Researcher: The target is a DUF2147 domain-containing protein from Catalimonadaceae.

Target sequence: MKSIVLSLILFSIHFNLLAQDAKAVIGVWYTADQRGKVEIYPCEDEYCGKLVWMKDPNGPDGKPRKDVENPDPALQNRTIQGLQILKNLEYDEDGEYEDGEIYDPESGKTYSCLMRLSEDGNNLEIRGYIGFSLIGRSEEWTRTK

Starting minibinder: FSFPSKASGKNGSIEEEIRDYLEMIAEAVVQIRKNVKAGKKSLSEYAKELEKGIEELKKIIEEIEDPKLKASHEILLVFYRALLKLLQ

Predicted complex (target, then binder):
Amino acid sequence: MKSIVLSLILFSIHFNLLAQDAKAVIGVWYTADQRGKVEIYPCEDEYCGKLVWMKDPNGPDGKPRKDVENPDPALQNRTIQGLQILKNLEYDEDGEYEDGEIYDPESGKTYSCLMRLSEDGNNLEIRGYIGFSLIGRSEEWTRTK
Amino acid sequence: FSFPSKASGKNGSIEEEIRDYLEMIAEAVVQIRKNVKAGKKSLSEYAKELEKGIEELKKIIEEIEDPKLKASHEILLVFYRALLKLLQ
């Protein structure tokens, strides 16, 4: 009786720790070049990211930079700062988030994306790729809070 | 924001771009060998994934209007096909 109850309690604790591991990516992250900050947050059963700060938010005319390269003309007048640029990141295990997308407003292109969170939770590998994740580029984002 | 291919004219010569892709392929080969040796995935499974990746890259290339960016992605496609030959 007591051994079974202890096993169920330890099992329940284990499940809670796994759920909290998925939420560890939540926060605000500096991009590798420190020209942007991305806030990562839960969206439905996945994780998304919004560009909450830019080092250079205004164009040469002094007005906010617009999403002019977007392939959808209806979206081209939206301001780049504040855009959701990461979406559909699905937690798998061991700090890995898979099958997501990252939008690059400079080129107007969307790439497949995965994320790998460091053990201490303060570094985040962002890997962008097209169709095959082992051939791609990675950069490291650093937690700001 | 740093993504696949930086050949949009910022920092890359064609030579730097090719070296970058060779490094990507070398790292992919190392990882594929590691995972196959560990029994996590077979060479044929990787080949199927890469075939799908080749088709996706071809679709992206068709939509790129900037000629320099398009040429960069076409070079990347050459490396995808080269890796596929190594897996077969």

Modeller: All structures and outcomes here are computed, not measured by experiment.

Researcher: Is predicted binding tighter or looser after P4L+E49D?

Modeller: Neither, really. In a binder loop, Leu4 keeps proline's contact with target Tyr111 and adds Ile130. On helix 2, the shorter Asp49 still meets target Phe132. The starting design remains the parent.

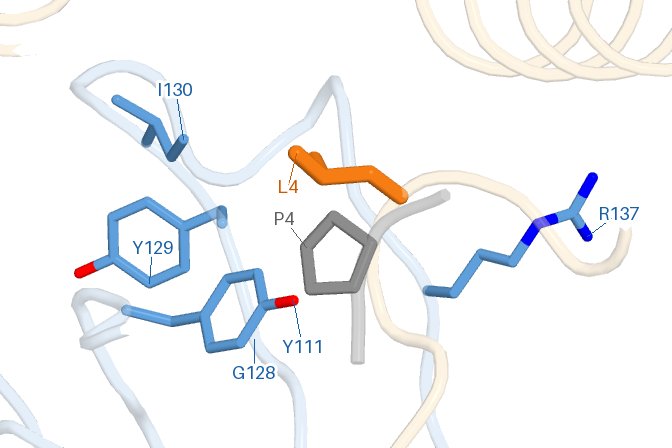
P4L near target Tyr111 and Ile130, with the old side chain gray, the new one orange and target residues blue. These views use one predicted model apiece and draw its polar contacts as dashes; the text goes by what most predictions agree on, which may be fewer bonds.

Researcher: Before I order L83E, is it expected to hurt binding?

Modeller: Yes, badly. Leu83, on binder helix 3, rests against target Ile135; with glutamate, no reliable complex emerges. Burying a charge against that hydrophobic side chain is probably too costly.

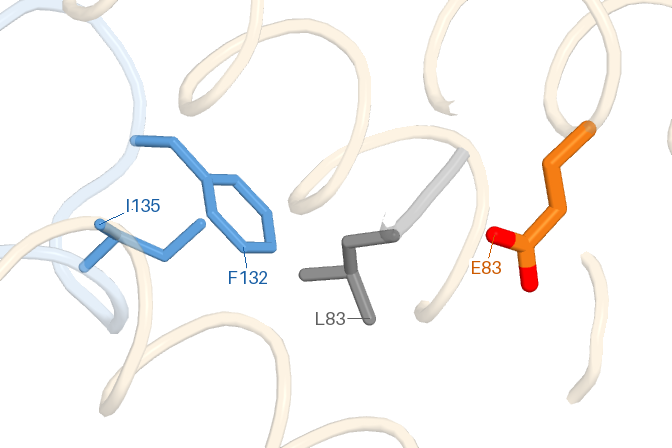
L83E overlaid on the parent's pose, near target Phe132 and Ile135.

Researcher: In which direction does F1Y push predicted binding?

Modeller: Nowhere. The binder's terminal ring keeps target Thr31, Leu51 and Ile85 and adds Pro105, while binder Ser5 gains hydrogen bonds to target Asp33. Those extras bring no evident benefit, so the parent stands.

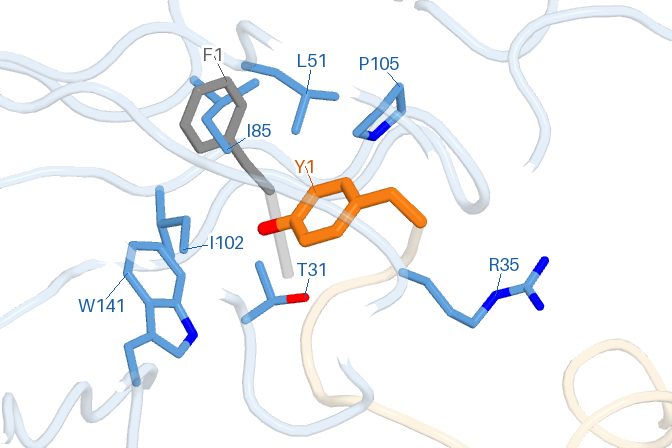
F1Y near target Thr31, Leu51, Ile85 and Pro105, with the old binder overlaid on the new pose.

Researcher: Would one anticipate Y46W binding less well than the parent?

Modeller: No, comparable binding is anticipated. On helix 2, tryptophan covers target Phe132 and Leu134 as tyrosine does, so a larger ring seems tolerated but unnecessary.

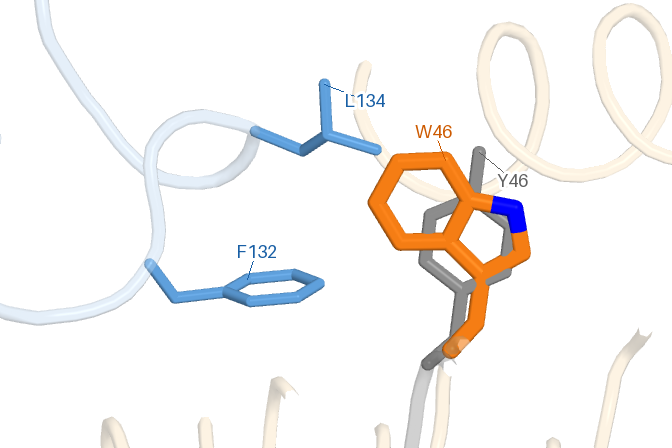
Y46W beside target Phe132 and Leu134.

Researcher: True or false: Y46F+E56L strengthens predicted binding.

Modeller: False; it's essentially unchanged. Binder Phe46 keeps both of tyrosine's partners, suggesting the hydroxyl is dispensable. Further along helix 2, Leu56 only grazes target Gly131, which glutamate lies against.

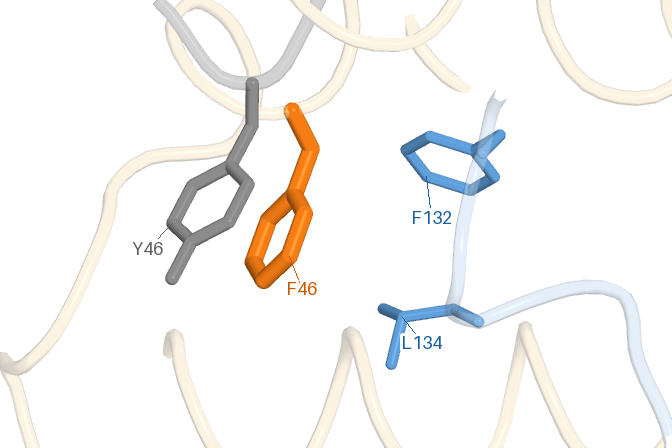
Y46F beside target Phe132 and Leu134.

Researcher: Relative to the parent, is M24Q+A28H modelled as tighter or looser?

Modeller: Much looser, with no credible binding arrangement. On the parent's helix 1, Met24 lies along target Ile135, Gly136 and Arg137, and Ala28 meets Leu134. Histidine may crowd alanine's small space, but either swap could be responsible.

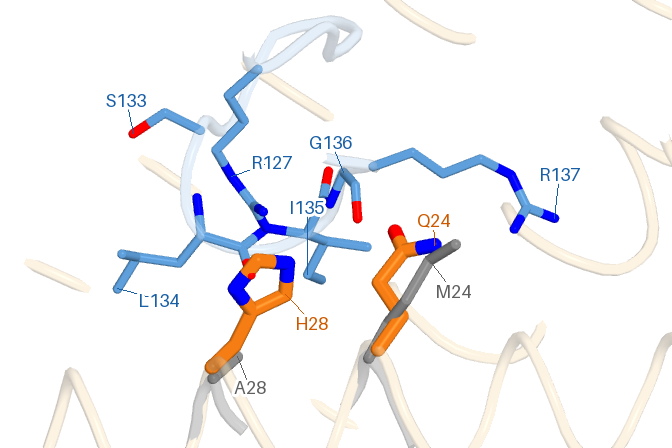
M24Q+A28H overlaid on the parent's pose, near target Leu134, Ile135, Gly136 and Arg137.

Researcher: Tighter or looser in the model after E49A+E56L?

Modeller: Neither. Binder Ala49 still touches target Phe132, and Leu56 trades Gly131 for Ile130. The binder repositions, its Phe1 and Phe3 exchanging some partners, for no net gain. The parent is unchanged.

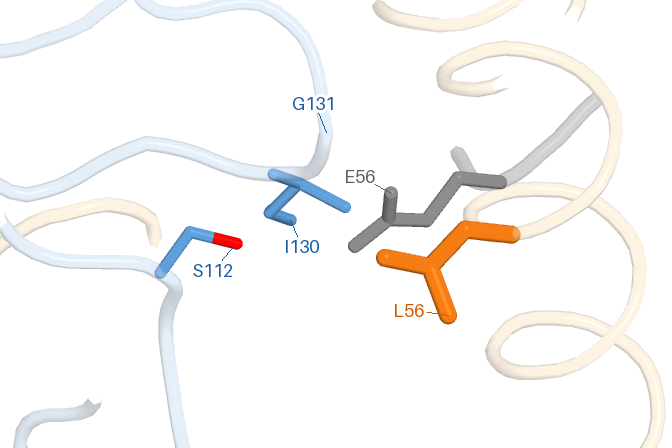
E56L near target Ile130 and Gly131.

Researcher: Should I expect M24E to hurt binding?

Modeller: No, it's predicted to help. Binder Glu24 replaces methionine's packing with a salt bridge to target Arg127, so this site apparently welcomes a polar partner. Binder Tyr21 now covers target Ile135, binder Glu63 pairs with target Lys109, and binder His73 hydrogen-bonds to target Tyr111. This candidate becomes the parent.

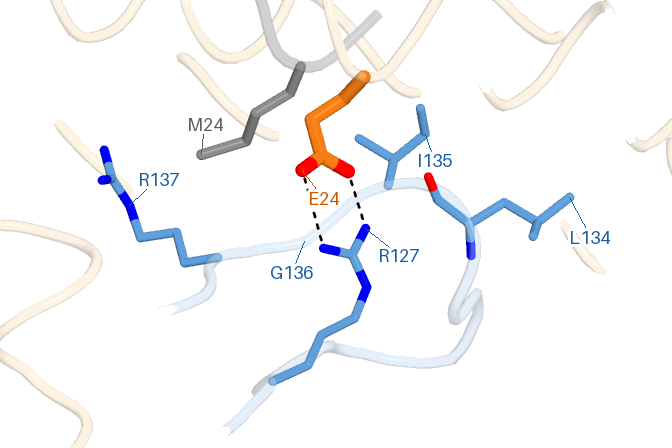
M24E near target Arg127, Ile135, Gly136 and Arg137.

Researcher: Which way does P4D+E56L move predicted binding?

Modeller: Upward, and both swaps carry forward. Binder position 4 has no lasting target contact before or after. Position 56 meets target Ile130 either way, though leucine better matches that hydrophobic neighbour. Binder Glu24 gains a hydrogen bond to target Gly136's backbone, while the Lys109 salt bridge goes. E56L's earlier pairings were neutral, and neither swap can take sole credit.

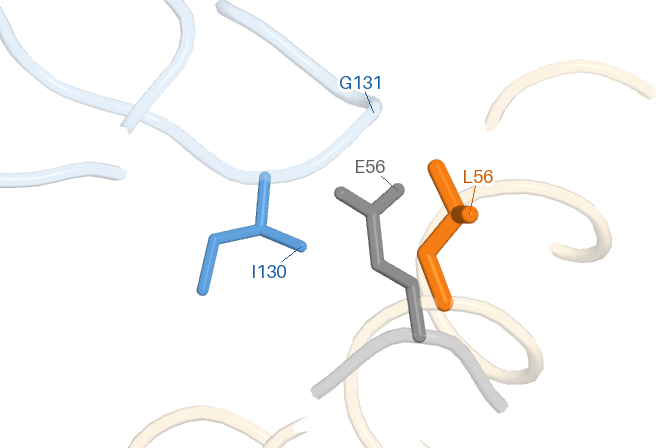
E56L beside target Ile130 and Gly131.

Researcher: Would one anticipate weaker binding from F3Y?

Modeller: Yes, weaker binding is anticipated. In the binder's opening loop, tyrosine keeps target Tyr111, Gly128 and Arg137, trades Tyr129 for Ile130 and Gly136, and adds a backbone hydrogen bond to Arg137. However, binder Leu76 loses target Ile135. The hydroxyl may disturb the surrounding fit, so Phe3 stays.

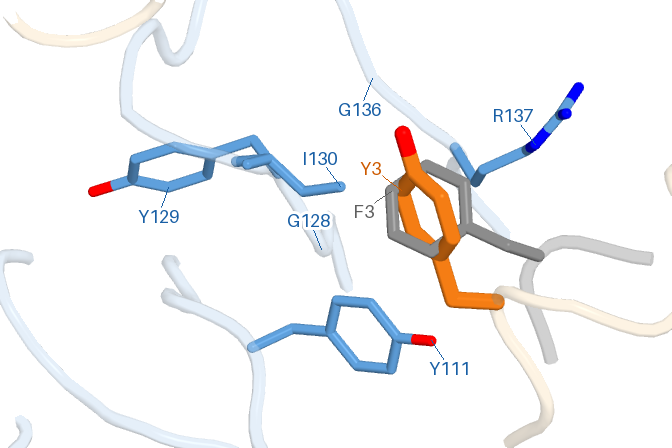
F3Y among target Tyr111, Gly128, Tyr129, Ile130, Gly136 and Arg137.

Researcher: True or false: Q31E improves modelled binding.

Modeller: False; it hardly changes. On helix 1, glutamate sits more fully against target Leu134 than glutamine does, but leucine offers its charge no partner.

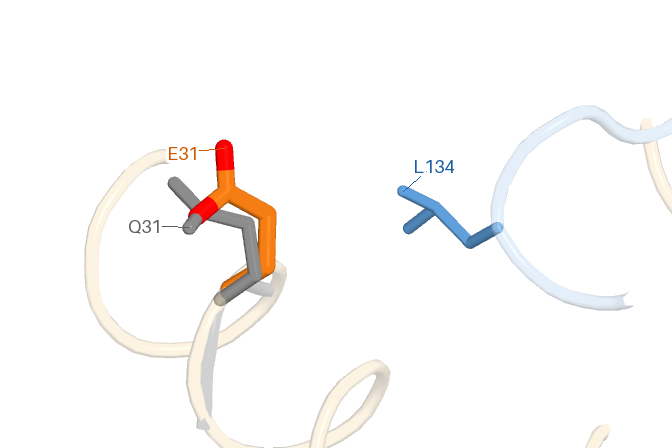
Q31E beside target Leu134.

Researcher: Is Y46V+E49Y predicted to be tighter or looser than the parent?

Modeller: Far looser, with no dependable placement on the target. In the parent, both binder positions meet target Phe132, and Tyr46 also covers Leu134. Valine may be too short, or Tyr49 too bulky; the pair can't tell us which.

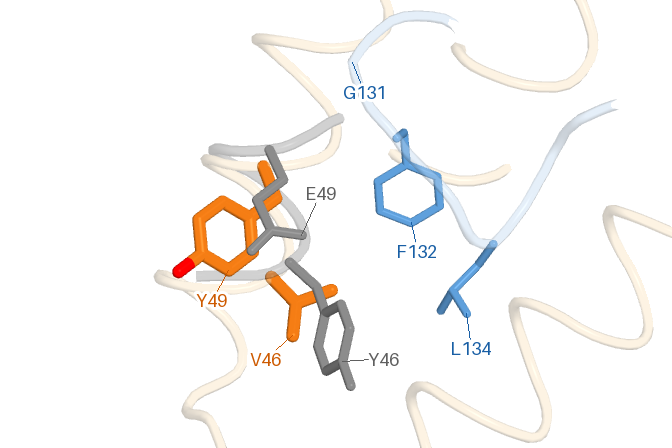
Y46V+E49Y overlaid on the parent's pose, near target Phe132 and Leu134.

Researcher: Tighter or looser predicted binding after I75E?

Modeller: Neither. This helix 3 position stays clear of the target with either side chain, which may be why it accepts a charge when position 83 doesn't.

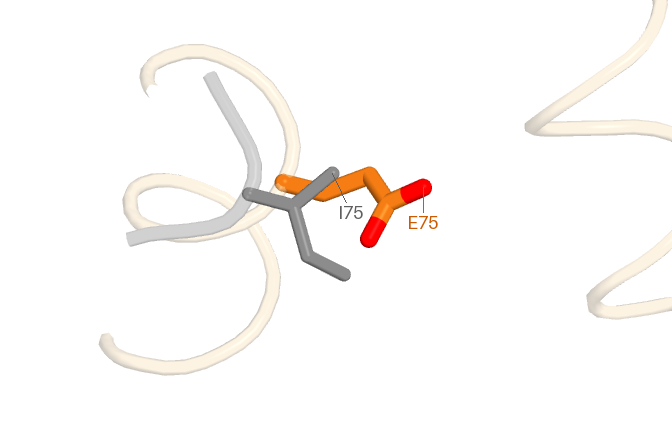
I75E, with no target residue close enough to draw.

Researcher: Before ordering E15L, should I expect it to hurt?

Modeller: Yes, predicted binding suffers, and Glu15 stays. Neither side chain at this helix 1 position holds on to the target, so contacts don't explain the loss.

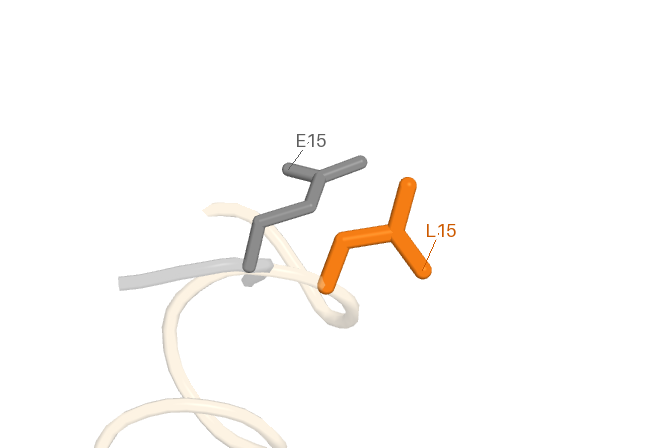
E15L, with no target residue within drawing range.

Researcher: In which direction does E17Q push computed binding?

Modeller: It stays put. Glu17, on binder helix 1, forms a salt bridge with target Arg137, whereas neutral glutamine merely brushes it. That charge pair seems expendable, though the parent is kept.

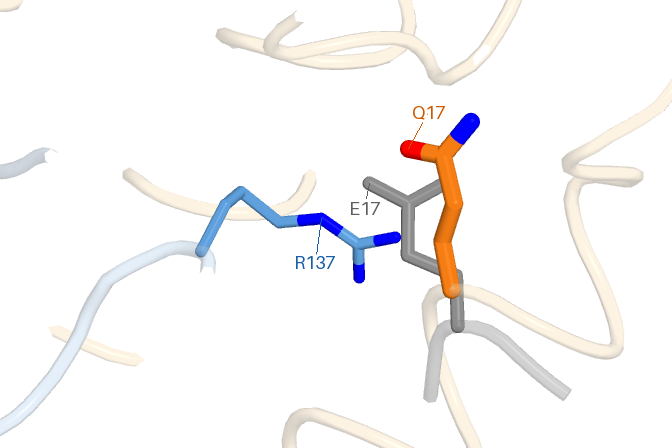
E17Q beside target Arg137.

Researcher: Would one anticipate E24N binding less well than the parent?

Modeller: No, one would anticipate better binding. Binder Asn24 gives up the salt bridge to target Arg127, but hydrogen-bonds to the backbone of Leu134 as well as Gly136 and nestles against Ile135. Binder Ala28 reaches Ile135 too. A short amide plausibly fits this loop's backbone more closely than glutamate can. This is the new parent.

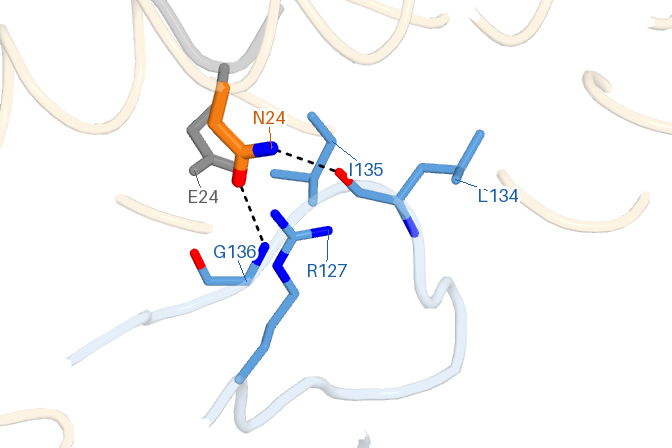
E24N near target Arg127, Leu134, Ile135 and Gly136.

Researcher: True or false: E49R strengthens predicted binding.

Modeller: False; it gets much weaker. Binder Arg49 still touches target Phe132, but the complex rearranges, and binder Phe1 leaves target Tyr111, Gly128 and Arg137 for Ile85, Asp104 and Trp141. Aspartate and alanine were tolerated in paired swaps, so bulk or positive charge may be at fault; the local contact doesn't say.

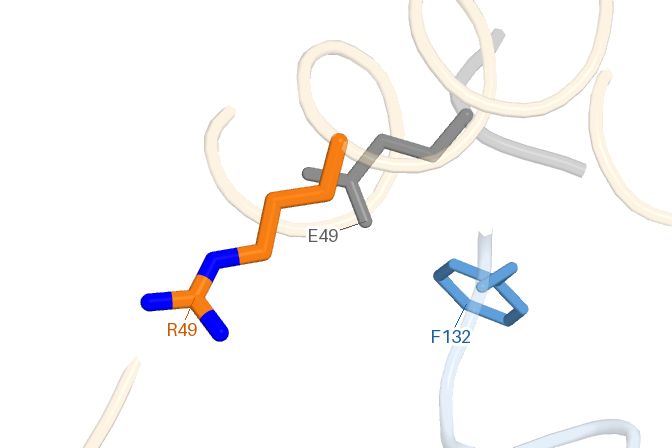
E49R beside target Phe132.

Researcher: Against the parent, is S2T+Y80R modelled as tighter or looser?

Modeller: Far looser. Binder position 2 only skims the target either way. Tyr80, on helix 3, touches target Ile130, Phe132 and Ile135 and hydrogen-bonds to the backbone of each. Arginine keeps just the Ile130 bond and the Ile135 contact, and the binder moves, again displacing its Phe1. Losing tyrosine is the likelier cause, though it isn't isolated.

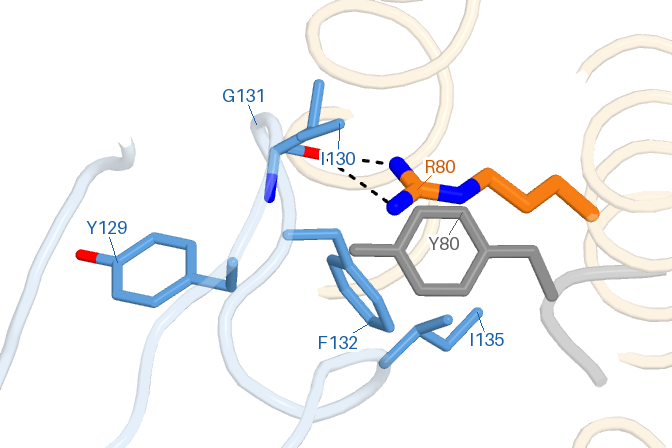
Y80R near target Ile130, Phe132 and Ile135.

Researcher: Which design comes out best?

Modeller: The E24N candidate, which is P4D+M24N+E56L relative to the start. It is predicted to bind far better, with a confidently modelled interface.

Final sequence: FSFDSKASGKNGSIEEEIRDYLENIAEAVVQIRKNVKAGKKSLSEYAKELEKGIELLKKIIEEIEDPKLKASHEILLVFYRALLKLLQ

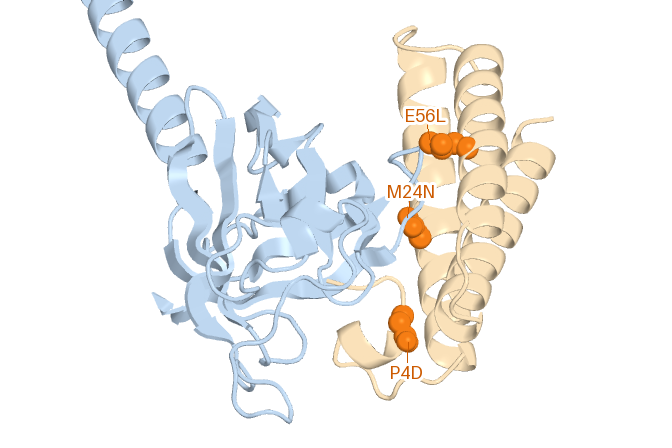
The final complex, with the target pale blue, the binder pale orange and side chains that differ from the start as orange spheres.

Researcher: What does this target want from a binder?

Modeller: The predictions favor hydrophobic cover for the target loop from Ile130 to Gly136, plus hydrogen bonds to its backbone. Binder Leu56, Leu57 and Ile60 meet Ile130; an aromatic at 46 spans Phe132 and Leu134; and Tyr21, Ile25, Ala28, Leu76 and Leu83 surround Ile135. Binder Asn24 and Tyr80 supply the backbone bonds, with asparagine preferred to glutamate, and glutamate to methionine, at 24. Next door, binder Phe1, Phe3 and His73 engage target Tyr111.

In the binder, the predictions argue against glutamate at 83, arginine at 49, tyrosine at 3 and leucine at 15. Paired swaps also suggest, less certainly, keeping 28 small, 46 aromatic and 80 a tyrosine.